# A helical minibinder against a tRNA adenosine deaminase-associated protein

The starting design is a 63-residue, four-helix minibinder that rests its first two helices on a tRNA adenosine deaminase-associated protein from Thermomonosporaceae, possibly a single domain of it. All structures here are computational predictions, and all outcomes come from scoring their interfaces rather than from measurement.

Target sequence: MSYFAAVFARTPQGWIGDETTLEEVTGVDDLADLMREAAMEALGDPVLLLAEADDEWFAVARLDDEGEVRAFLSAARDEGVAALFSQLIGEVAEGEAGGEAGLLADLGVSAERLGELAERALPADALLEIAEQAGFGDDFDNLRA

Starting binder sequence: PPSIFILFHAMNQMAAKYLSPEDKKEFKELKRKYKKEGRYEKILEYFESKGLDVKELKKYLER

The two are predicted to dock like this:
Amino acid sequence: MSYFAAVFARTPQGWIGDETTLEEVTGVDDLADLMREAAMEALGDPVLLLAEADDEWFAVARLDDEGEVRAFLSAARDEGVAALFSQLIGEVAEGEAGGEAGLLADLGVSAERLGELAERALPADALLEIAEQAGFGDDFDNLRA
Amino acid sequence: PPSIFILFHAMNQMAAKYLSPEDKKEFKELKRKYKKEGRYEKILEYFESKGLDVKELKKYLER
């Protein structure tokens, strides 16, 4: 069961990011703690967590200063890493997109575009476009390769 | 102690800028292993073996 996950935090000097593992994340609170730790270490706002599994799904979680974690999931699953995002978003029918379609609008990915990516793009390509629009595409592509 | 998150970001940038494609693949394998084990100094030793200056990166590991 393979997946890719990375965390990026925006700072005044640019985005700071690295690949991460979700093996120790067992619930929504652990996911939020991971993202808050990145925010504190980088002094960053917002923090994005980007994850995908082959051609099955992609997800983005977002933490803003003082906020709760919000997310978008391209195709809901009830097992594995994808289930963390389903729990965060709330009940979503299996296989369907869920969460906030407008999650990334201020970063250059409209609600309409995010929905199109969920419907038509390979998950890895979707995350690369998101990273490019937000301004960390090169760093993201390097982590994936 | 300095941020490990920032350290890995800086390592990724160094690898992207200076390592060959083959060395980048090896770096990623070593990073995953030693990051999981908490042995960050081993990744710095790898960079040194490739002739790279890790002086600034070592500051993130000092107490």

On binder helix 1, F5 lies between the target's strands (V7, I16, G17, D18) and a target helix (A38, E41, A42), while H9 and N12 hydrogen-bond to the strand at G17 and D18. From binder helix 2, K31 and K35 form salt bridges with target D18, and K28 reaches the backbone of target N142 and A145.

Each design is built on the running best, initially this one, and compared with it. Replacements always refer to the binder.

## The two contacting helices

The first design combines A16Y, K28F and K31R. A16 rests on target N142, K28 bonds to the backbone nearby, and K31 pairs with target D18. The result is far inferior by the score. R31 keeps the salt bridge and Y16 bonds to the backbone of target N142 and L143, but F28 only grazes L143, and binder N12 loses its packing there. Losing the lysine's hydrogen bonds may contribute, as may crowding by the new rings.

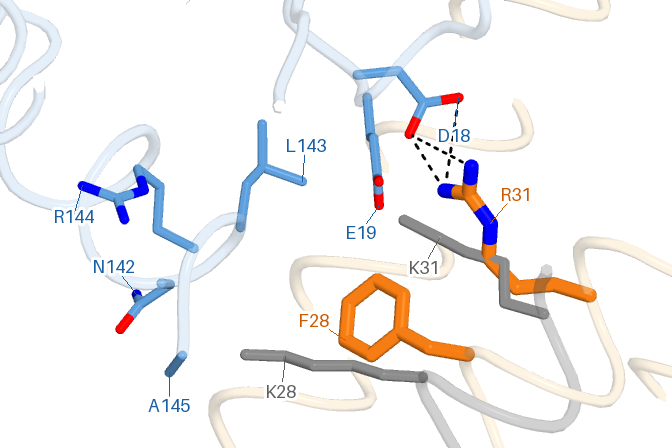
K28F and K31R near target D18, N142 and A145, with old side chains gray, new ones orange and target residues blue. The close-ups each come from a single predicted structure, whose polar contacts are dashed; only those that persist from model to model count as bonds in the text.

Next come F5H, Q13F and K36Q. F5 fills the strand–helix pocket, Q13 brushes target D139, and K36 has no steady partner. Predicted binding is much worse, and no reliable pose emerges. Polar histidine may suit the largely nonpolar pocket poorly, though the replacements cannot be separated.

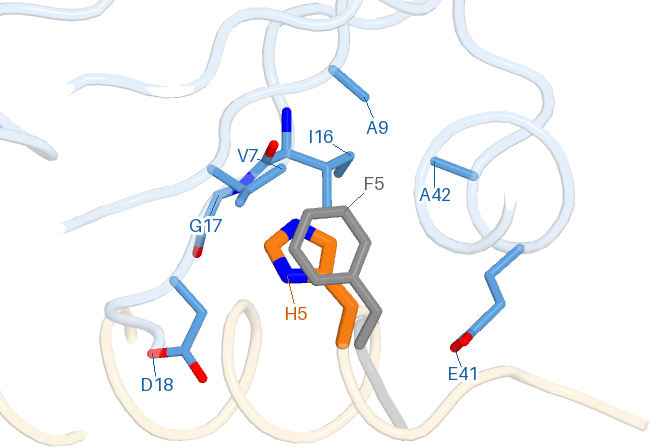
F5H, laid onto the earlier design's pose, among target V7, I16, E41 and A42.

K24M replaces a helix 2 lysine that just reaches target N142. The score hardly moves, so K24 stays. Methionine finds no lasting contact, suggesting that this edge position contributes little.

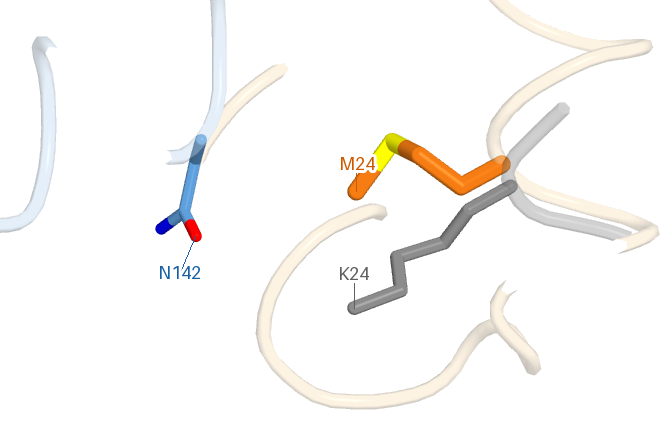
K24M beside target N142.

## Position 8 and the supporting helices

F8A, A10I and F47L arrive together. F8 lies against target D18, while A10 and helix 3's F47 have no steady target contact. This design is superior by the score and becomes the running best, carrying all three forward. A8 still touches D18, and I10 and L47 remain off the interface. Removing a ring beside a charged group could help, as could altered packing within the binder, but the contacts do not settle it.

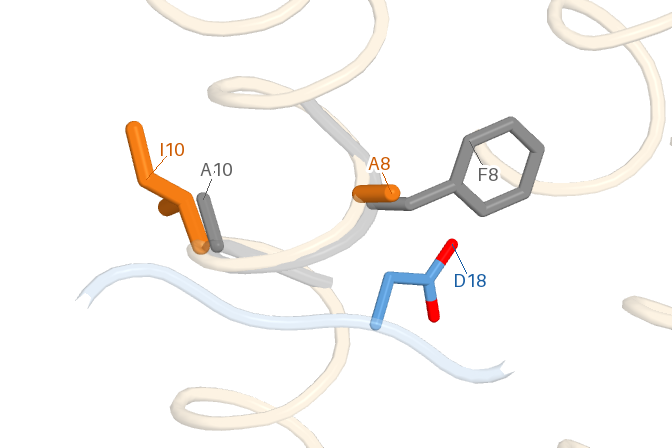
F8A and A10I, with target D18.

L57Y alters a helix 4 residue with no regular target partner. Predicted binding is essentially unchanged, and L57 is kept. The tyrosine makes no steady contact either.

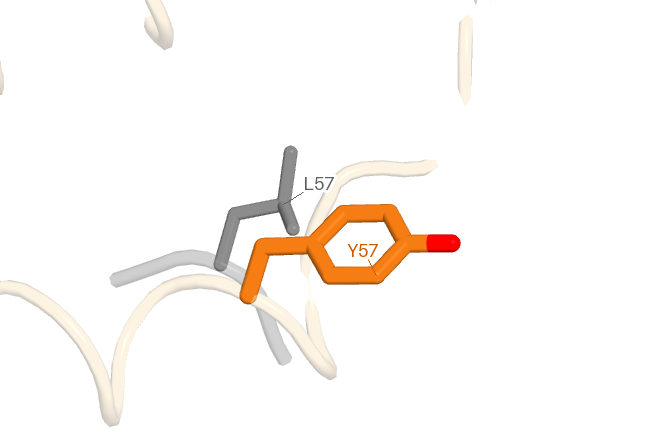
L57Y, with no target residue close enough to draw.

## Helix 1 along the target's strands

Another design makes S3K, F5L and H9Y. Loop residue S3 touches target E41, F5 occupies the pocket, and H9 packs on target I16 while bonding to the G17 backbone. It is predicted to bind far worse. K3 still touches E41, but L5 no longer reaches target V7 or A42, and Y9 keeps I16 without the hydrogen bond. Either loss could be responsible.

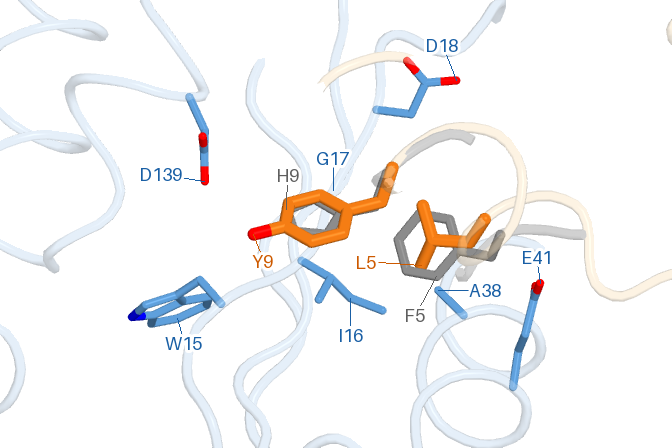
F5L and H9Y near target I16, G17, A38 and E41.

F5V, Q13E and K35R change the pocket residue, the glutamine near target D139, and a lysine that holds target D18 and the E19 backbone. By the score, the combination is greatly inferior. The prediction cannot place it with confidence. Valine may underfill the pocket, and glutamate may repel D139.

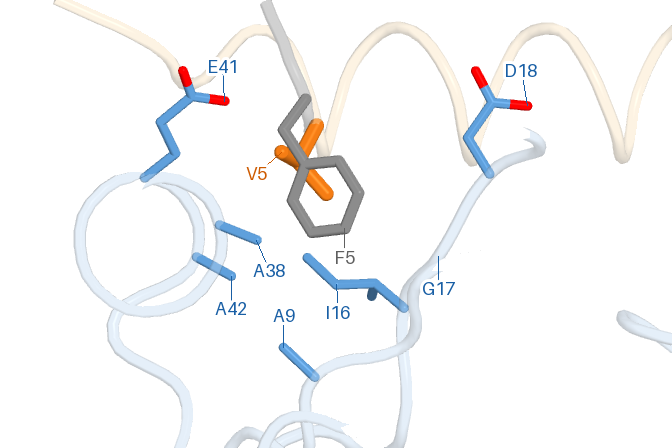
F5V with target I16, A38, E41 and A42.

F5Y, alone, adds a hydroxyl to the ring in the pocket. Predicted binding worsens sharply. Y5 retains target V7, I16, A38 and A42 but loses G17, D18 and E41, including the backbone hydrogen bond, and binder S3 also leaves E41. The pocket probably cannot accommodate the polar tip without shifting the helix.

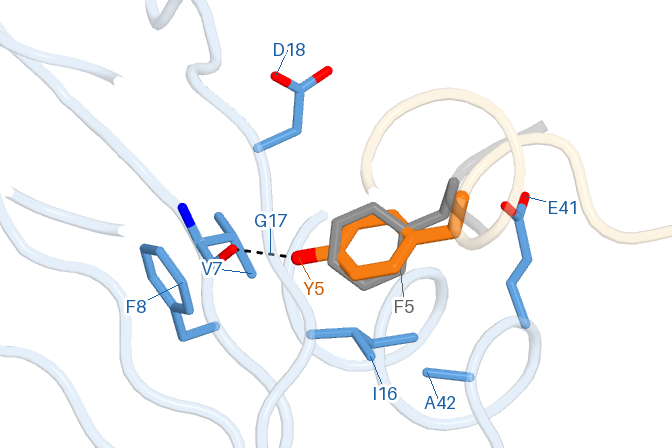
F5Y among target V7, I16, E41 and A42.

F5L, H9V and K28Y replace the pocket ring and the residues bonded to the target backbone at G17 and at N142 and A145. This design falls far below the running best by the score. L5 touches only target E41, while V9 and Y28 offer packing in place of hydrogen bonds. Binder K24 and R32 gain contacts with target N142 and E19, respectively, which apparently cannot make up for these losses.

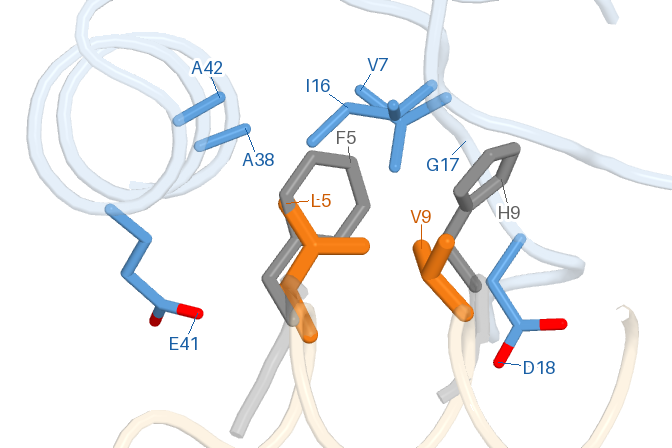
F5L and H9V near target I16, G17 and E41.

N12K lengthens a helix 1 residue that hydrogen-bonds to target D18 and rests on L143. The design is predicted to bind much worse. K12 gains a salt bridge with target D139 and a bond to the G17 backbone, but the D18 hydrogen bond disappears, as does binder F5's packing on D18. A short amide seems to fit better here, even though the surroundings are acidic.

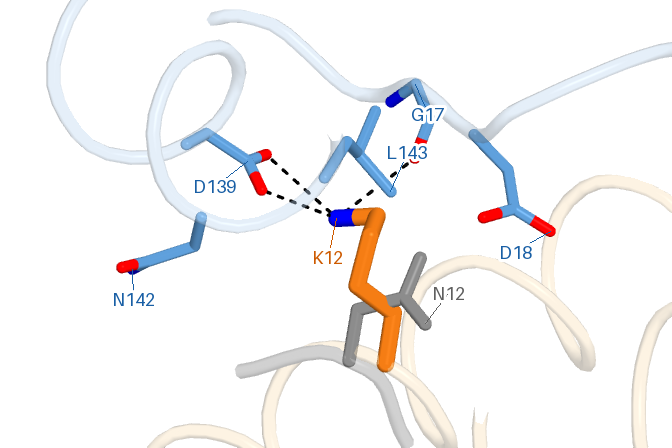
N12K among target G17, D18, D139 and L143.

F5M, K24R and K31R change the pocket ring, the lysine skimming target N142, and a partner of target D18. The score is about level, and none is carried forward. M5 keeps target V7, I16, A38 and E41 and adds target F8, though it loses G17, D18 and A42. R24 remains marginal, R31 switches to target E19, and binder Q13 and R32 gain contacts with D139 and E19, respectively. Flexible, nonpolar methionine may adapt to the pocket, although the other changes could mask a cost.

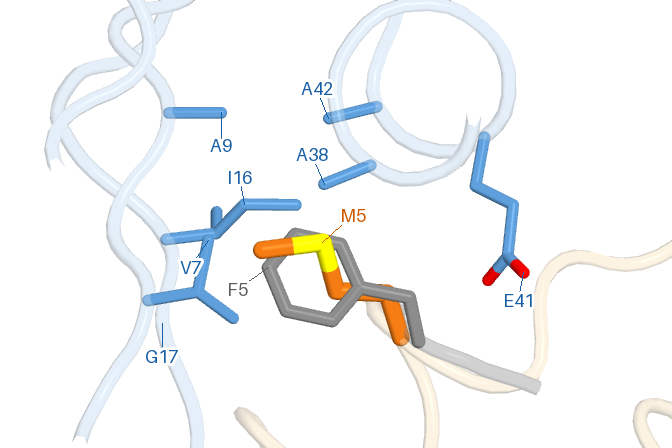
F5M with target V7, I16, A38 and E41.

H9L replaces only the histidine that lies on target I16 and bonds to G17. It proves far inferior by the score, with no dependable pose. Leucine's side chain cannot hydrogen-bond, which may leave the strand's edge without a partner.

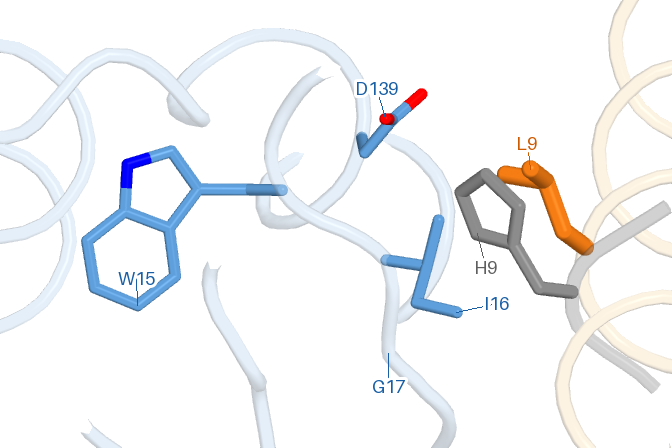
H9L beside target W15, I16 and G17.

H9M puts a more flexible chain at the same I16 and G17 contact. Predicted binding is again much worse, and the placement is uncertain. Flexibility does not appear to substitute for the histidine's polar ring.

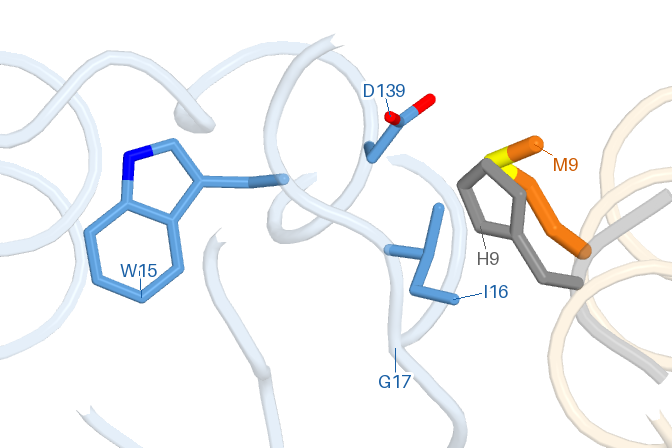
H9M beside target W15, I16 and G17.

## Around target D18 and the interface rim

A8M enlarges the alanine resting on target D18. The design is predicted to bind better, and it becomes the running best. M8 has the same partner, so the contacts offer no clear explanation, though a longer chain may cover more surface.

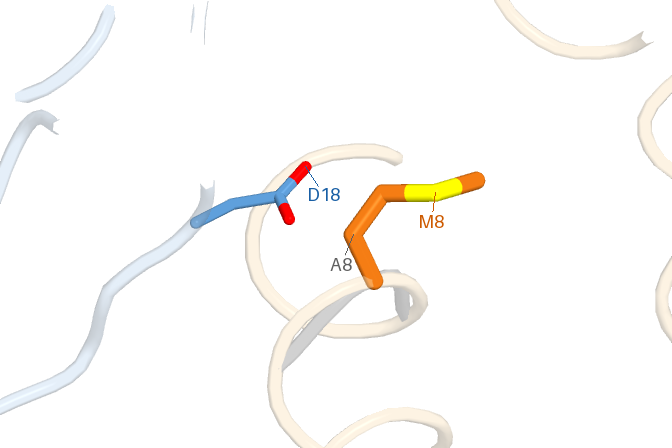
A8M against target D18.

Y60F removes a hydroxyl from a helix 4 residue without a steady target contact. The two designs are comparable by the score, and Y60 stays. F60 remains off the interface, and new contacts from binder S3 and I6 to target E41 and A42, respectively, bring no evident benefit.

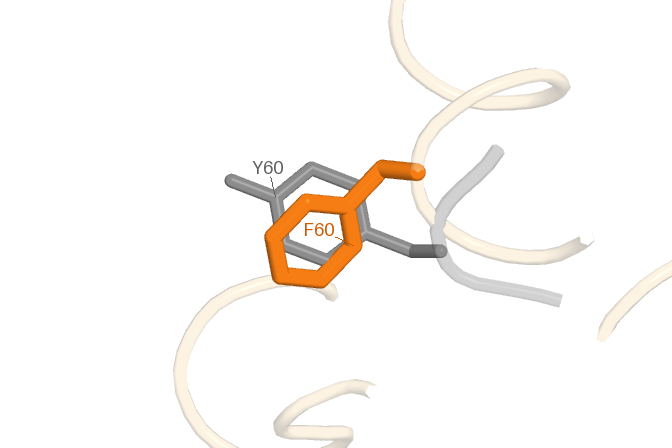
Y60F, with no target residue near enough to show.

K36A removes a helix 2 lysine that now forms a salt bridge with target E23. Predicted binding holds steady, and the running best stands. A36 has no lasting partner, so this bridge seems dispensable, perhaps because water competes for it.

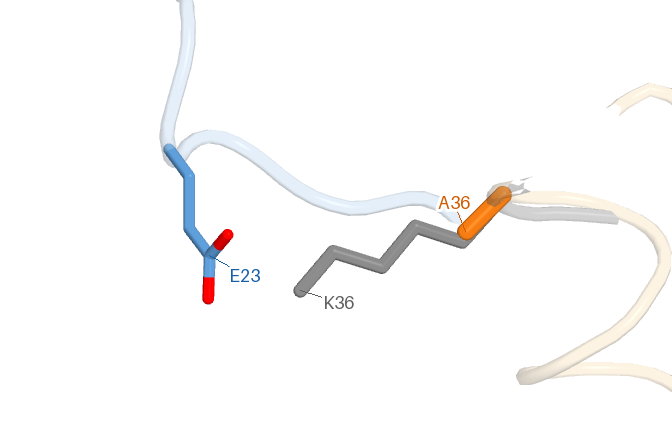
K36A near target E23.

I4L, M8A and K36A together change a residue whose backbone bonds to target E41, the methionine on D18, and the lysine paired with E23. The score shows no real difference, so the replacements are dropped. L4 keeps the bond, which needs no particular side chain, and A8 still touches D18. The E23 bridge and binder K28's packing on target A145 go, while binder S3 gains a bond to the E41 backbone.

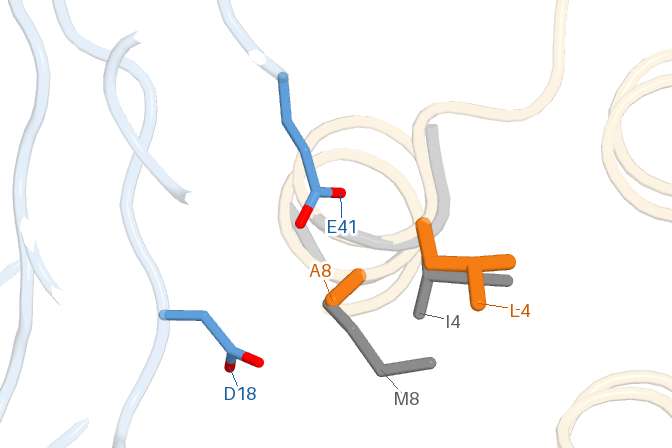
M8A and I4L with target D18 and E41.

I4L and M8A, at the same E41 and D18 contacts, are then joined by K55S on helix 4, where the lysine has no steady partner. Predicted binding is similar, leaving the running best in place. L4 and A8 keep their contacts, S55 makes none, and binder S3 again bonds to the E41 backbone. Methionine's advantage at position 8 may therefore be modest or depend on its neighbors.

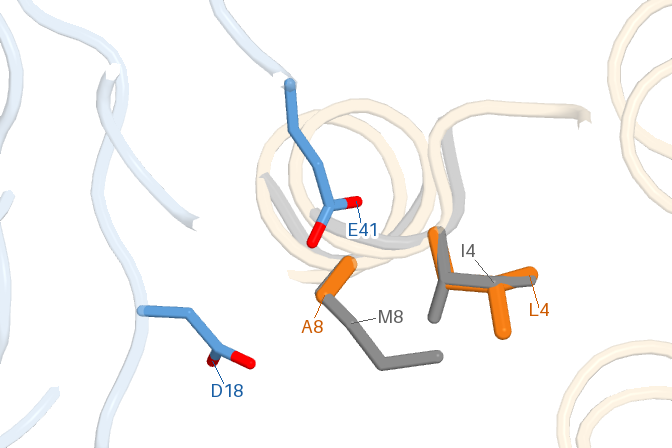
M8A and I4L, from the design with K55S, beside target D18 and E41.

H9V, on its own, puts a short, branched side chain in place of the histidine bridging target I16 and G17. This is greatly inferior by the score. V9 packs on both but makes no hydrogen bond. Binder F5 also loses target V7 and A38, and binder N12 loses L143, suggesting that H9 helps seat the whole helix.

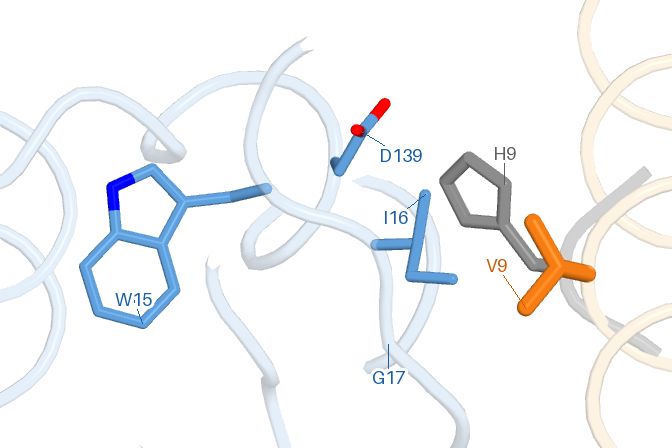
H9V beside target W15, I16 and G17.

## What this target wants

The overall best design carries F8M, A10I and F47L relative to the start and is predicted to bind far better, with a confidently modelled interface.

Final binder sequence: PPSIFILMHIMNQMAAKYLSPEDKKEFKELKRKYKKEGRYEKILEYLESKGLDVKELKKYLER

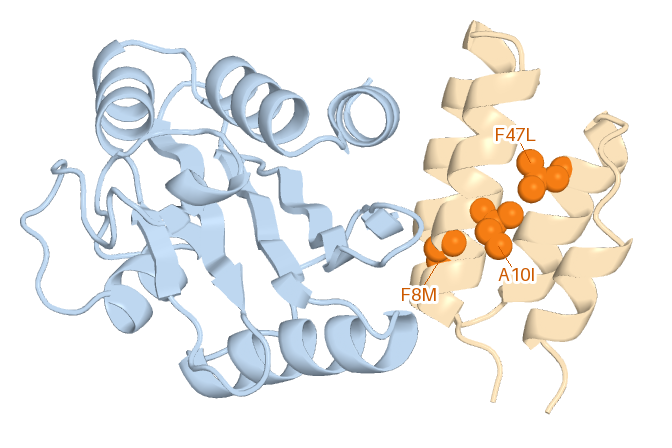
The final complex, with the target pale blue, the binder pale orange and side chains that differ from the start as orange spheres.

The predictions favor keeping three helix 1 residues. Binder position 5 needs a sizeable nonpolar side chain for the pocket around target V7, I16, A38 and A42. Phenylalanine suits it and methionine is tolerated in combination, while tyrosine fares badly, as do the combinations containing leucine, valine or histidine. Position 9 favors histidine, which both packs on target I16 and bonds to G17, so purely nonpolar substitutes are best avoided. Position 12 favors asparagine, bonded to target D18, over lysine.

Binder position 8 does best with methionine, with alanine a workable alternative. On helix 2, the favored design presents positive K31, R32 and K35 to target D18 and E19, and K28 to the backbone at N142 and A145, although none of these is tested alone. Both designs with an aromatic ring at position 28 fare poorly. Binder positions 4, 24 and 36 and the tested helix 4 sites appear permissive. Above all, the predictions discourage trading the filled pocket or the hydrogen bonds along the strand for extra contacts at the rim.